Interviewer: An isoleucine near the end of the target chain sits in a loop, with a glutamate on one side and a lysine on the other. It belongs to a leucine-rich repeat domain-containing protein from Candidatus Lokiarchaeota archaeon Loki_b31, and the starting design is a 90-residue minibinder.

The target sequence is: MQFITYQGQKFEVSDNTLILGNHGIEKISKIIGLKGLLNLEALYLFNNKISEIRDLNNLINLEKLNLYGNKIKKIKNLYPLTKVDTLFLSENKFEEIKGLSELKNLQNLSLEDNQISEIKGLAAN

The starting binder is: DGDGRAKVILEKKKPDDPDDPDEVTEVAVDIDFDPDDPDKATLVIELYNENGELLDEEEIEVDAEDVDDVLNDLLDEYGLTLKAILFLNQ

Modelled complex:
């Protein structure tokens, strides 16, 4: 029953999962209705044009976040998403990893094909 | 944080010499933070070639605060990048 709208097209939520890959999305704020999906457990945003992680703070039940193949440089604004256990960030523009300590349930972090030259905070955060 | 196990995968997708069976193209680091001594970690470091063959394995104990430095030294030594981190806190 639940759906969101992007550029006039409806996308249904199925089994607390929303798939929005390959839609040229540049800003998460343009996904109409996303903020109301309080029970969403998986969000797939692969192969878009997203440069900034934001506007996801209401999705407190999210367990899986797929941002593969976007244009993201920094992990930020994920601190409210404490249930995330799987985070796909491969094929982005990350140069460093920080801010992971707030994702206390994180089990799988994919970072293939970024430009990460320095690891910080695995031991201390 | 400092109370579990993690596995870090470092890789080089494009080998410098694709005909060299001794070139390291992937390093797996199994990090075991001692729950009874938060200042210590045990690292098992495995070196692999392009075909997934194990070239070397080393186990070391380090100060937990030095884990980041060891990982960064491996990135620099073998020209690798970070592929994945798996957290095994069960």
């Amino acid at each position: 029953m639940q759906f969101i709208t992007y550029q006039g097209q409806k996308f249904e939520v199925s089994d607390n999962t929303l798939i929005l890959g390959n839609h040229g999305i540049e800003k998460i704020s343009k996904i109409i209705g996303l903020k109301g999906l309080l029970n969403l457990e998986a969000l797939y945003l692969f192969n878009n044009k997203i440069s900034e992680i934001r506007d996801l703070n209401n999705l407190i039940n999210l367990e899986k976040l797929n941002l593969y193949g976007n244009k993201i440089k920094k992990i930020k604004n994920l601190y409210p998403l404490t249930k995330v256990d799987t985070l796909f960030l491969s094929e982005n523009k990350f140069e460093e990893i920080k801010g992971l300590s707030e994702l206390k349930n994180l089990q799988n972090l994919s970072l293939e094909d970024n430009q990460i030259s320095e690891i910080k905070g695995l031991a201390a955060n | 944080d400092g109370d579990g196990r993690a596995k870090v995968i470092l890789e080089k997708k494009k080998p410098d010499d694709p005909d060299d069976p001794d070139e390291v193209t992937e390093v797996a680091v199994d990090i075991d933070f001692d729950p009874d001594d938060p200042d210590k970690a045990t690292l098992v470091i495995e070196l692999y070639n392009e075909n997934g063959e194990l070239l070397d394995e080393e186990e070391i104990e380090v100060d937990a605060e030095d884990v980041d430095d060891v990982l960064n030294d491996l990135l620099d030594e073998y020209g690798l990048t970070l592929k994945a981190i798996l957290f095994l806190n069960q």

How do they meet?

Designer: All structures and outcomes here are computed, and no experiment supports them. That isoleucine is Ile119, and the binder's first helix rests against it through Leu71, Asn72 and Leu75. The binder's fifth strand pairs with the target's backbone from Gln107 to Glu112. Residues numbered above 90 are always the target's.

Interviewer: What happens with the replacements Lys83Arg and Ile85Thr?

Designer: The design comes out far behind the start in the prediction. Both residues lie in the fifth strand, where Lys83 makes backbone hydrogen bonds with the target's Leu111 and Glu112, and Ile85 bonds to Leu109 while touching Leu122. The variant has no reliable placement. Threonine may be too polar among those leucines, but either replacement could be responsible.

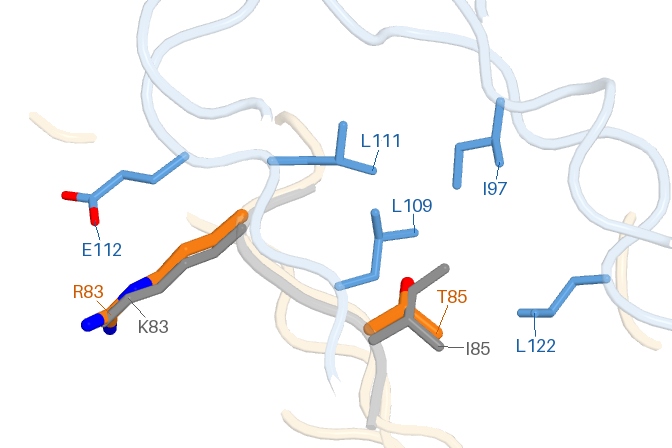
Lys83Arg and Ile85Thr near the target's Leu109, Leu111, Glu112 and Leu122, with old side chains gray, new ones orange and target residues blue. Throughout, dashed lines are the polar contacts of just the one model drawn; a bond that most other predictions lack is treated as absent in the text.

Interviewer: And Leu82Glu with Ala84Thr, in the same strand?

Designer: This pair falls far behind, with no trustworthy model of the complex. Leu82 nestles among the target's Ile97, Leu111, Ile116 and Ile119, whereas Ala84 only grazes Leu109 and Leu111. Putting a charge into that hydrophobic patch is the likelier problem, though it isn't tested alone.

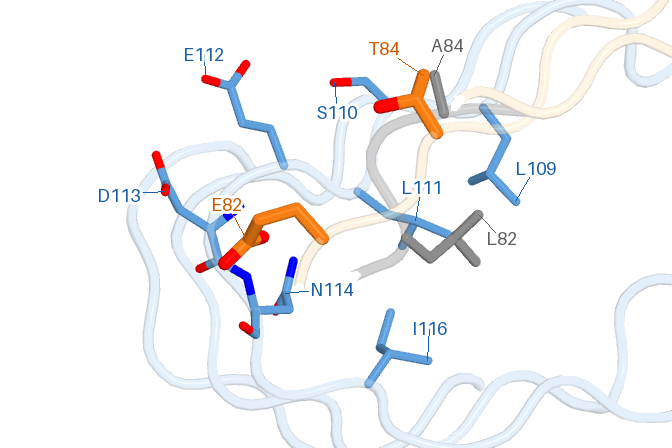
Leu82Glu and Ala84Thr, laid onto the earlier design's pose, beside the target's Leu109 to Asn114 and Ile116.

Interviewer: What about Leu75Ile and Ala84Pro?

Designer: The prediction puts them far behind the start and cannot place the binder with confidence. Isoleucine branches next to the backbone, which suits a helix less well and may disturb Leu75's contact with Ile119. Proline lacks a backbone amide hydrogen and could distort the pairing strand. Their effects can't be separated.

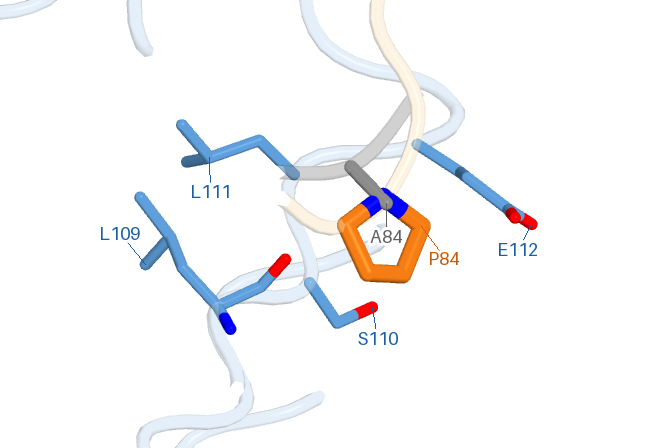
Ala84Pro beside the target's Leu109, Ser110, Leu111 and Glu112.

Interviewer: How does Leu71Lys fare?

Designer: It comes out behind. The binder's Leu71 leans from the helix onto Ile119, and with lysine the arrangement of the chains becomes uncertain. Since this is a lone replacement, it suggests that the spot needs a nonpolar side chain.

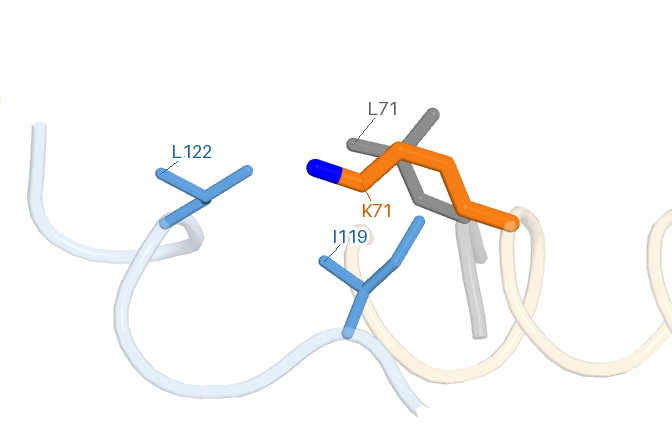
Leu71Lys near the target's Ile119 and Leu122.

Interviewer: What does Glu11Tyr do?

Designer: It comes out far ahead in the prediction and becomes the best design so far. Glu11, in the binder's first strand, holds a negative charge close to the target's Glu112. Tyrosine removes that charge, lies against Glu112 and hydrogen-bonds to the backbone of Asp113, so relieved repulsion and new contacts probably both help. Glu112 also trades its salt bridge with the binder's Lys13 for one with Lys83. Further along, Leu75 reaches Ser117 and Thr81 bonds to the backbone of Ile116.

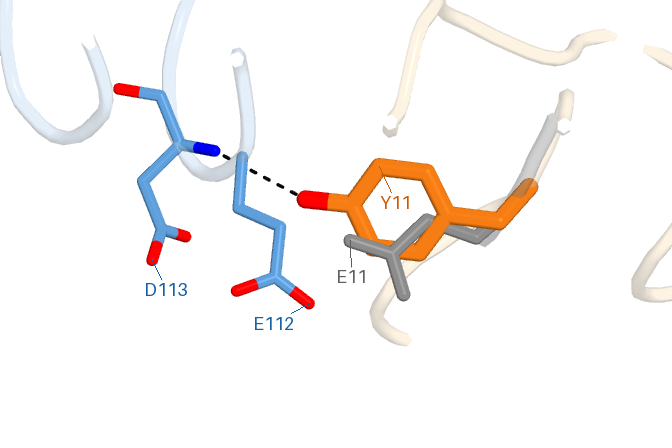
Glu11Tyr beside the target's Glu112 and Asp113.

Interviewer: With Tyr11 in place, what about Asn72Arg and Ile85Ala?

Designer: That design lands behind the best so far. Arginine forms a salt bridge with the target's Glu118 but gives up the asparagine's close fit against Glu118 and Ile119, including a hydrogen bond to the Ile119 backbone. Ala85 keeps the strand pairing with Leu109. Although the binder picks up contacts elsewhere, Leu82 loses Ile97 and Ile119, so the hydrophobic patch seems less well covered.

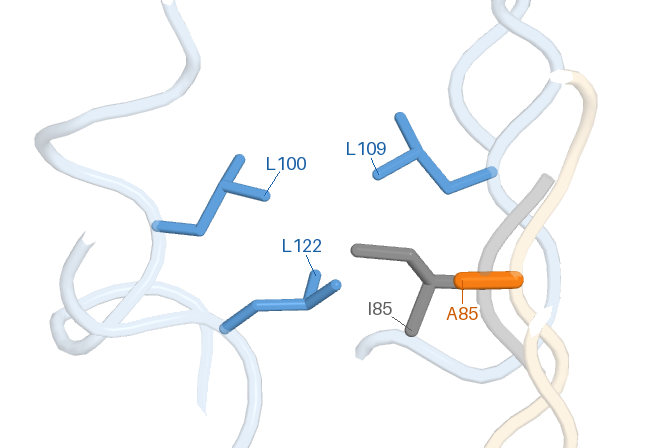
Ile85Ala near the target's Leu100, Leu109 and Leu122.

Interviewer: And Ala64Gln?

Designer: It comes out level and isn't kept. Either residue at this helix position merely brushes the target's Ala123, so the longer, polar side chain appears to find little to do.

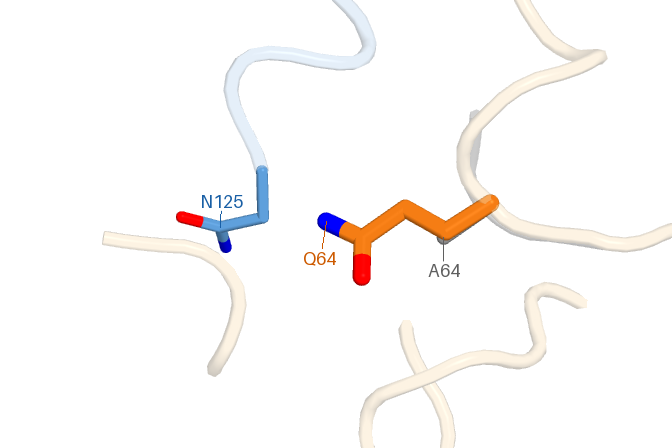
Ala64Gln near the target's Asn125.

Interviewer: What comes of Leu80Ala with Thr81Ser?

Designer: Together they come out behind. Loop position 80 hardly meets Ile116 with either side chain. At the start of the fifth strand, however, serine lacks Thr81's hydrogen bond to the Ile116 backbone, and the salt bridge between Lys83 and Glu112 disappears. Threonine's branched side chain may steady the strand, though Leu80Ala could contribute to the setback.

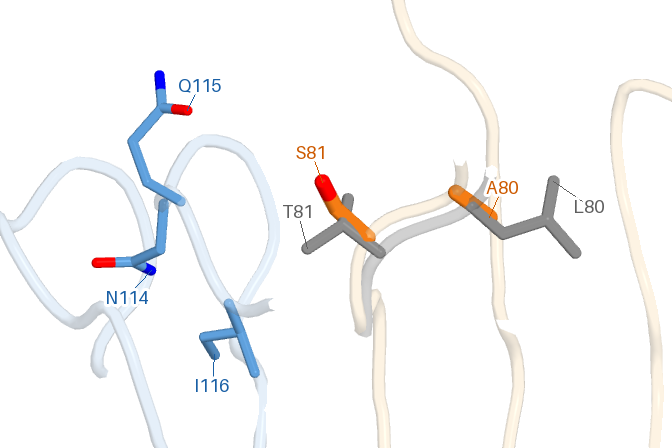
Thr81Ser and Leu80Ala beside the target's Asn114, Gln115 and Ile116.

Interviewer: How about Ile85Phe?

Designer: The prediction places it behind the best design so far. The ring keeps the contacts with Leu109 and extends to the target's Leu100, Leu111 and Leu122, but the binder's Phe87 loses Leu122. The extra bulk may crowd its neighbor, so touching more of the target need not mean a better fit.

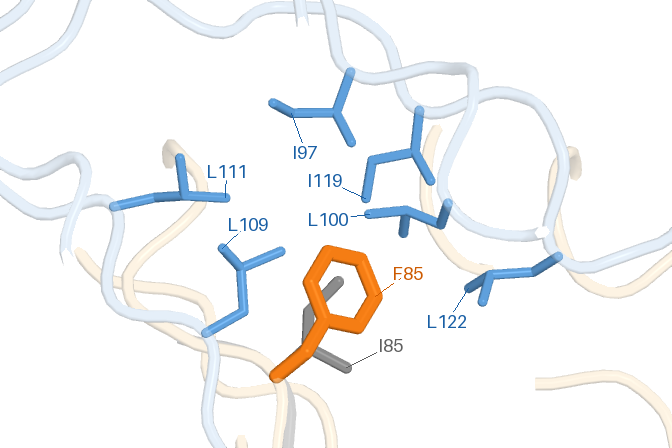
Ile85Phe among the target's Ile97, Leu100, Leu109, Leu111, Ile119 and Leu122.

Interviewer: And Asn72Asp with Leu75Lys, both in the helix?

Designer: They come out far behind. Aspartate retains the hydrogen bond to Ile119's backbone but no longer fits against Glu118 and Ile119, while lysine still touches Ile119 and lets go of Ser117. Leu82 also loses Ile119, and Phe87 loses Leu122. Charges around a hydrophobic contact, one of them an acid near Glu118, plausibly loosen the interface.

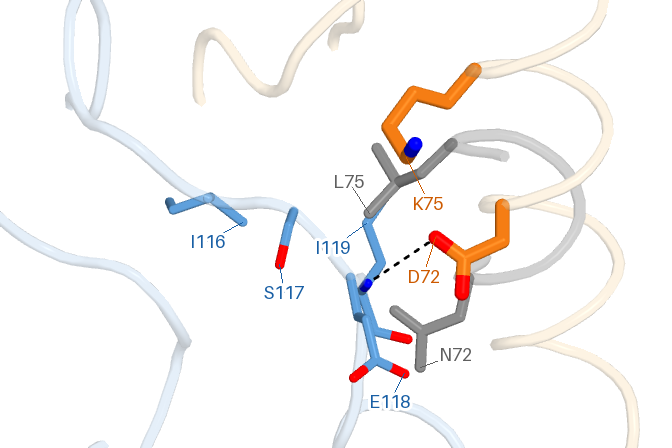
Asn72Asp and Leu75Lys beside the target's Ile116, Ser117, Glu118 and Ile119.

Interviewer: What happens with Leu82Pro and Leu86Lys?

Designer: This design comes out ahead and is carried forward. Pro82 still meets Ile97, Ile116 and Ile119, and the binder's Ile85 takes over the contact with Leu111. Lys86 only skims Gln107 and Asn108, where leucine sat against Asn108, and the Lys83 salt bridge is lost. Lysine may suit those polar surroundings, but the contacts don't really explain the gain.

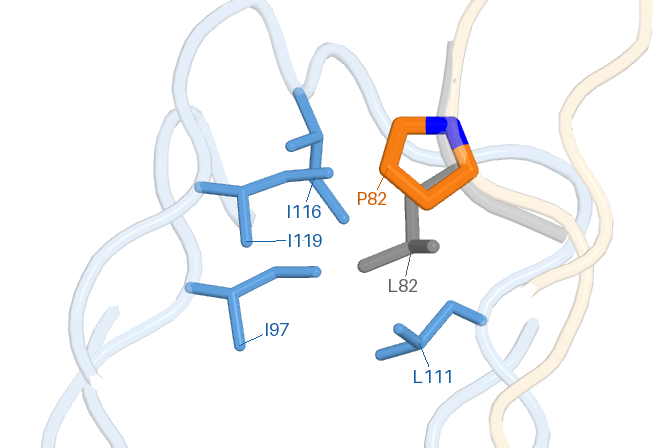
Leu82Pro among the target's Ile97, Leu111, Ile116 and Ile119.

Interviewer: From there, what about Asp3Pro and Pro82Val?

Designer: The pair moves ahead in the prediction, giving a new best design so far. Val82 regains Leu111, which Ile85 releases, and keeps Ile97, Ile116 and Ile119. Valine is hydrophobic and well suited to strands, which may help. Position 3, in a binder loop, has no lasting target contact before or after, but an indirect contribution remains possible.

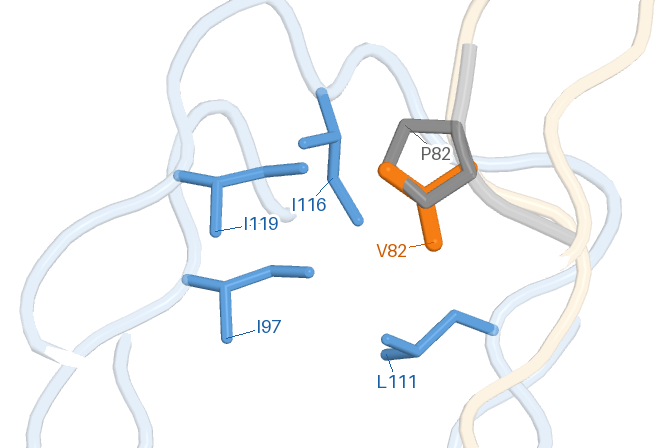
Pro82Val among the target's Ile97, Leu111, Ile116 and Ile119.

Interviewer: And Ala6Arg with Val82Pro?

Designer: That comes out behind, so Val82 stays. Arg6 reaches from the first strand to hydrogen-bond with the backbone of Leu122, where alanine had no stable contact. Proline touches the same target residues as valine here, and Leu71 and Ile85 gain hydrophobic contacts. None of this accounts for the decline. It fits a preference for valine, but the arginine could also be the cause.

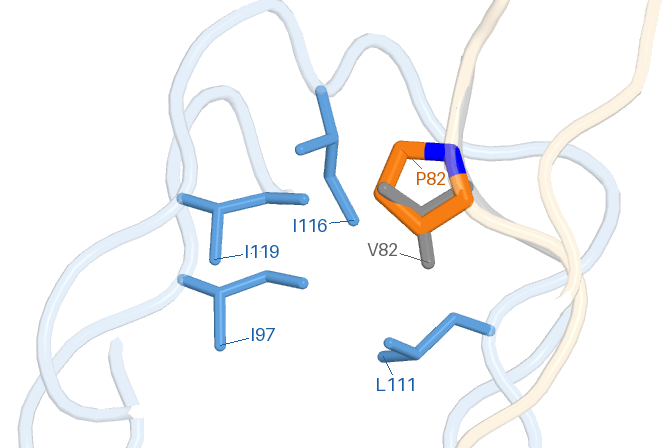
Val82Pro among the target's Ile97, Leu111, Ile116 and Ile119.

Interviewer: What does Ala84Glu do?

Designer: It ties with the best design so far, and alanine stays. Glutamate adds a faint touch on the target's Ser110 to the marginal ones on Leu109 and Leu111. This side chain probably points away from the hydrophobic patch, as neighbors in a strand face opposite ways.

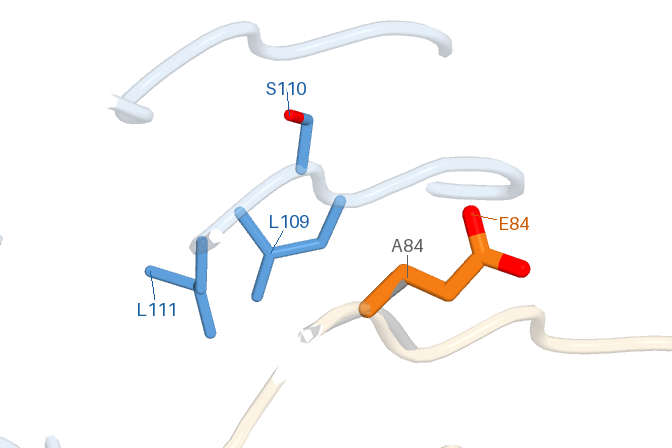
Ala84Glu beside the target's Leu109, Ser110 and Leu111.

Interviewer: How do Val67Tyr and Val82Phe fare?

Designer: They come out far behind in the prediction. In the helix, Val67 touches only Ala123, while tyrosine lies against Leu122 and Ala123 and bonds to their backbone. But Phe82 misses Ile97, and Asn72 loses its snug contact with Ile119. Two large rings may wedge the surfaces apart, though neither can be singled out.

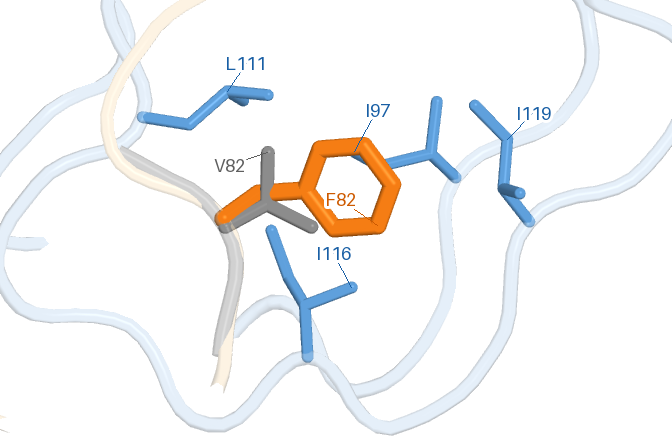
Val82Phe among the target's Ile97, Leu111, Ile116 and Ile119.

Interviewer: And Leu75Met?

Designer: The result is about even, and leucine is retained. Methionine keeps Ser117 and Ile119 and adds Glu118, while Ile85 gains Leu111. Meanwhile Asn72 eases off Ile119 and Val82 off Ile97. A flexible nonpolar side chain seems acceptable here, with gains and losses roughly cancelling.

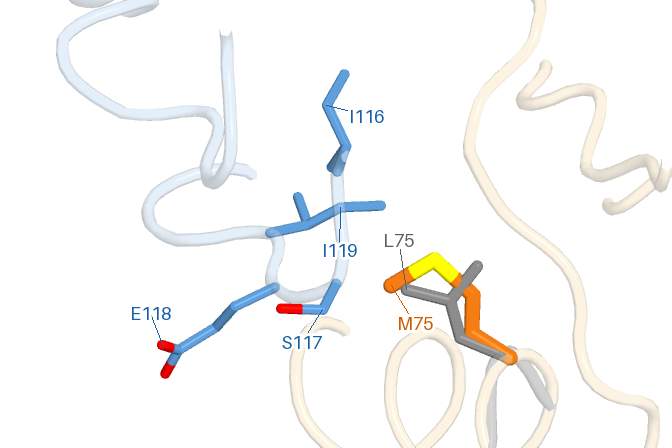
Leu75Met beside the target's Ile116, Ser117, Glu118 and Ile119.

Interviewer: What about Ala84Arg?

Designer: It comes out neither ahead nor behind and isn't adopted. Like glutamate, arginine makes only glancing contact with the target's Leu109, Ser110 and Leu111. Opposite charges give the same outcome, which suggests an exposed, tolerant position.

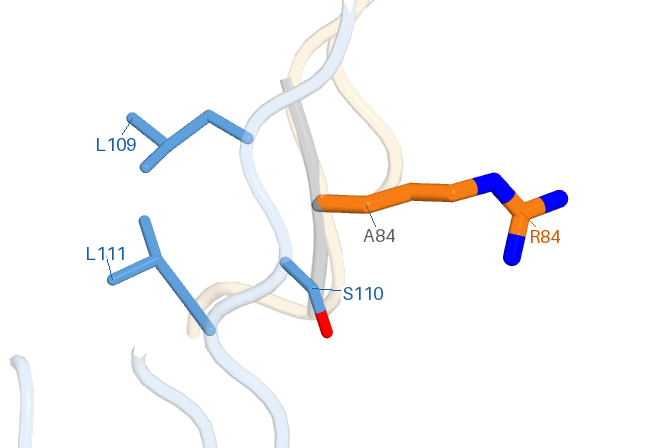
Ala84Arg beside the target's Leu109, Ser110 and Leu111.

Interviewer: Which design is best overall?

Designer: The one carrying Asp3Pro, Glu11Tyr, Leu82Val and Leu86Lys. It comes out far ahead of the start, with a confidently predicted interface.

Its sequence is: DGPGRAKVILYKKKPDDPDDPDEVTEVAVDIDFDPDDPDKATLVIELYNENGELLDEEEIEVDAEDVDDVLNDLLDEYGLTVKAIKFLNQ

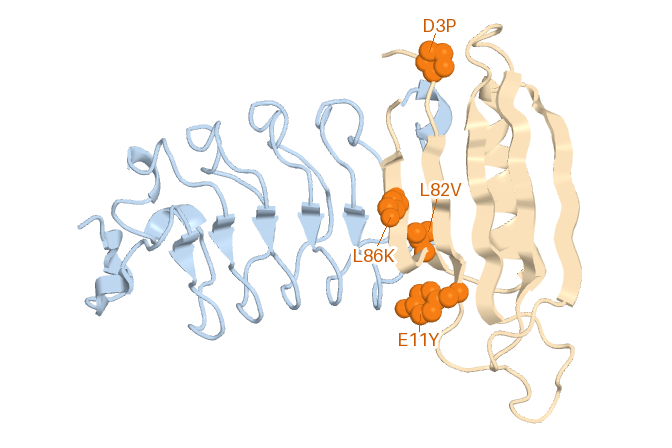
The whole final complex, with the target pale blue, the binder pale orange and side chains that differ from the start as orange spheres.

Interviewer: So what does this target want from a binder?

Designer: The predictions favor a strand that pairs with the target's backbone through Lys83, Ile85 and Phe87, with Thr81 bonding to Ile116. They favor moderately sized hydrophobic side chains on that strand, with valine at 82 among Ile97, Leu111, Ile116 and Ile119, and isoleucine at 85 against Leu109. Phe87 covers Leu106 and Leu122.

In the helix, they favor leucine at 71 and leucine or methionine at 75 against Ile119, with Asn72 and Asp68 bonding to the target's loop backbone. Beside the acidic Glu112 and Asp113, tyrosine at binder position 11 is strongly preferred to glutamate, the clearest gain from a single replacement.

Position 64 tolerates glutamine, and 84 accepts either charge. The predictions argue against lysine at 71 and phenylalanine at 85. On the weaker evidence of paired replacements, they also discourage charges at 72, 75 and 82, large rings at 67 and 82, and proline in the middle of the pairing strand.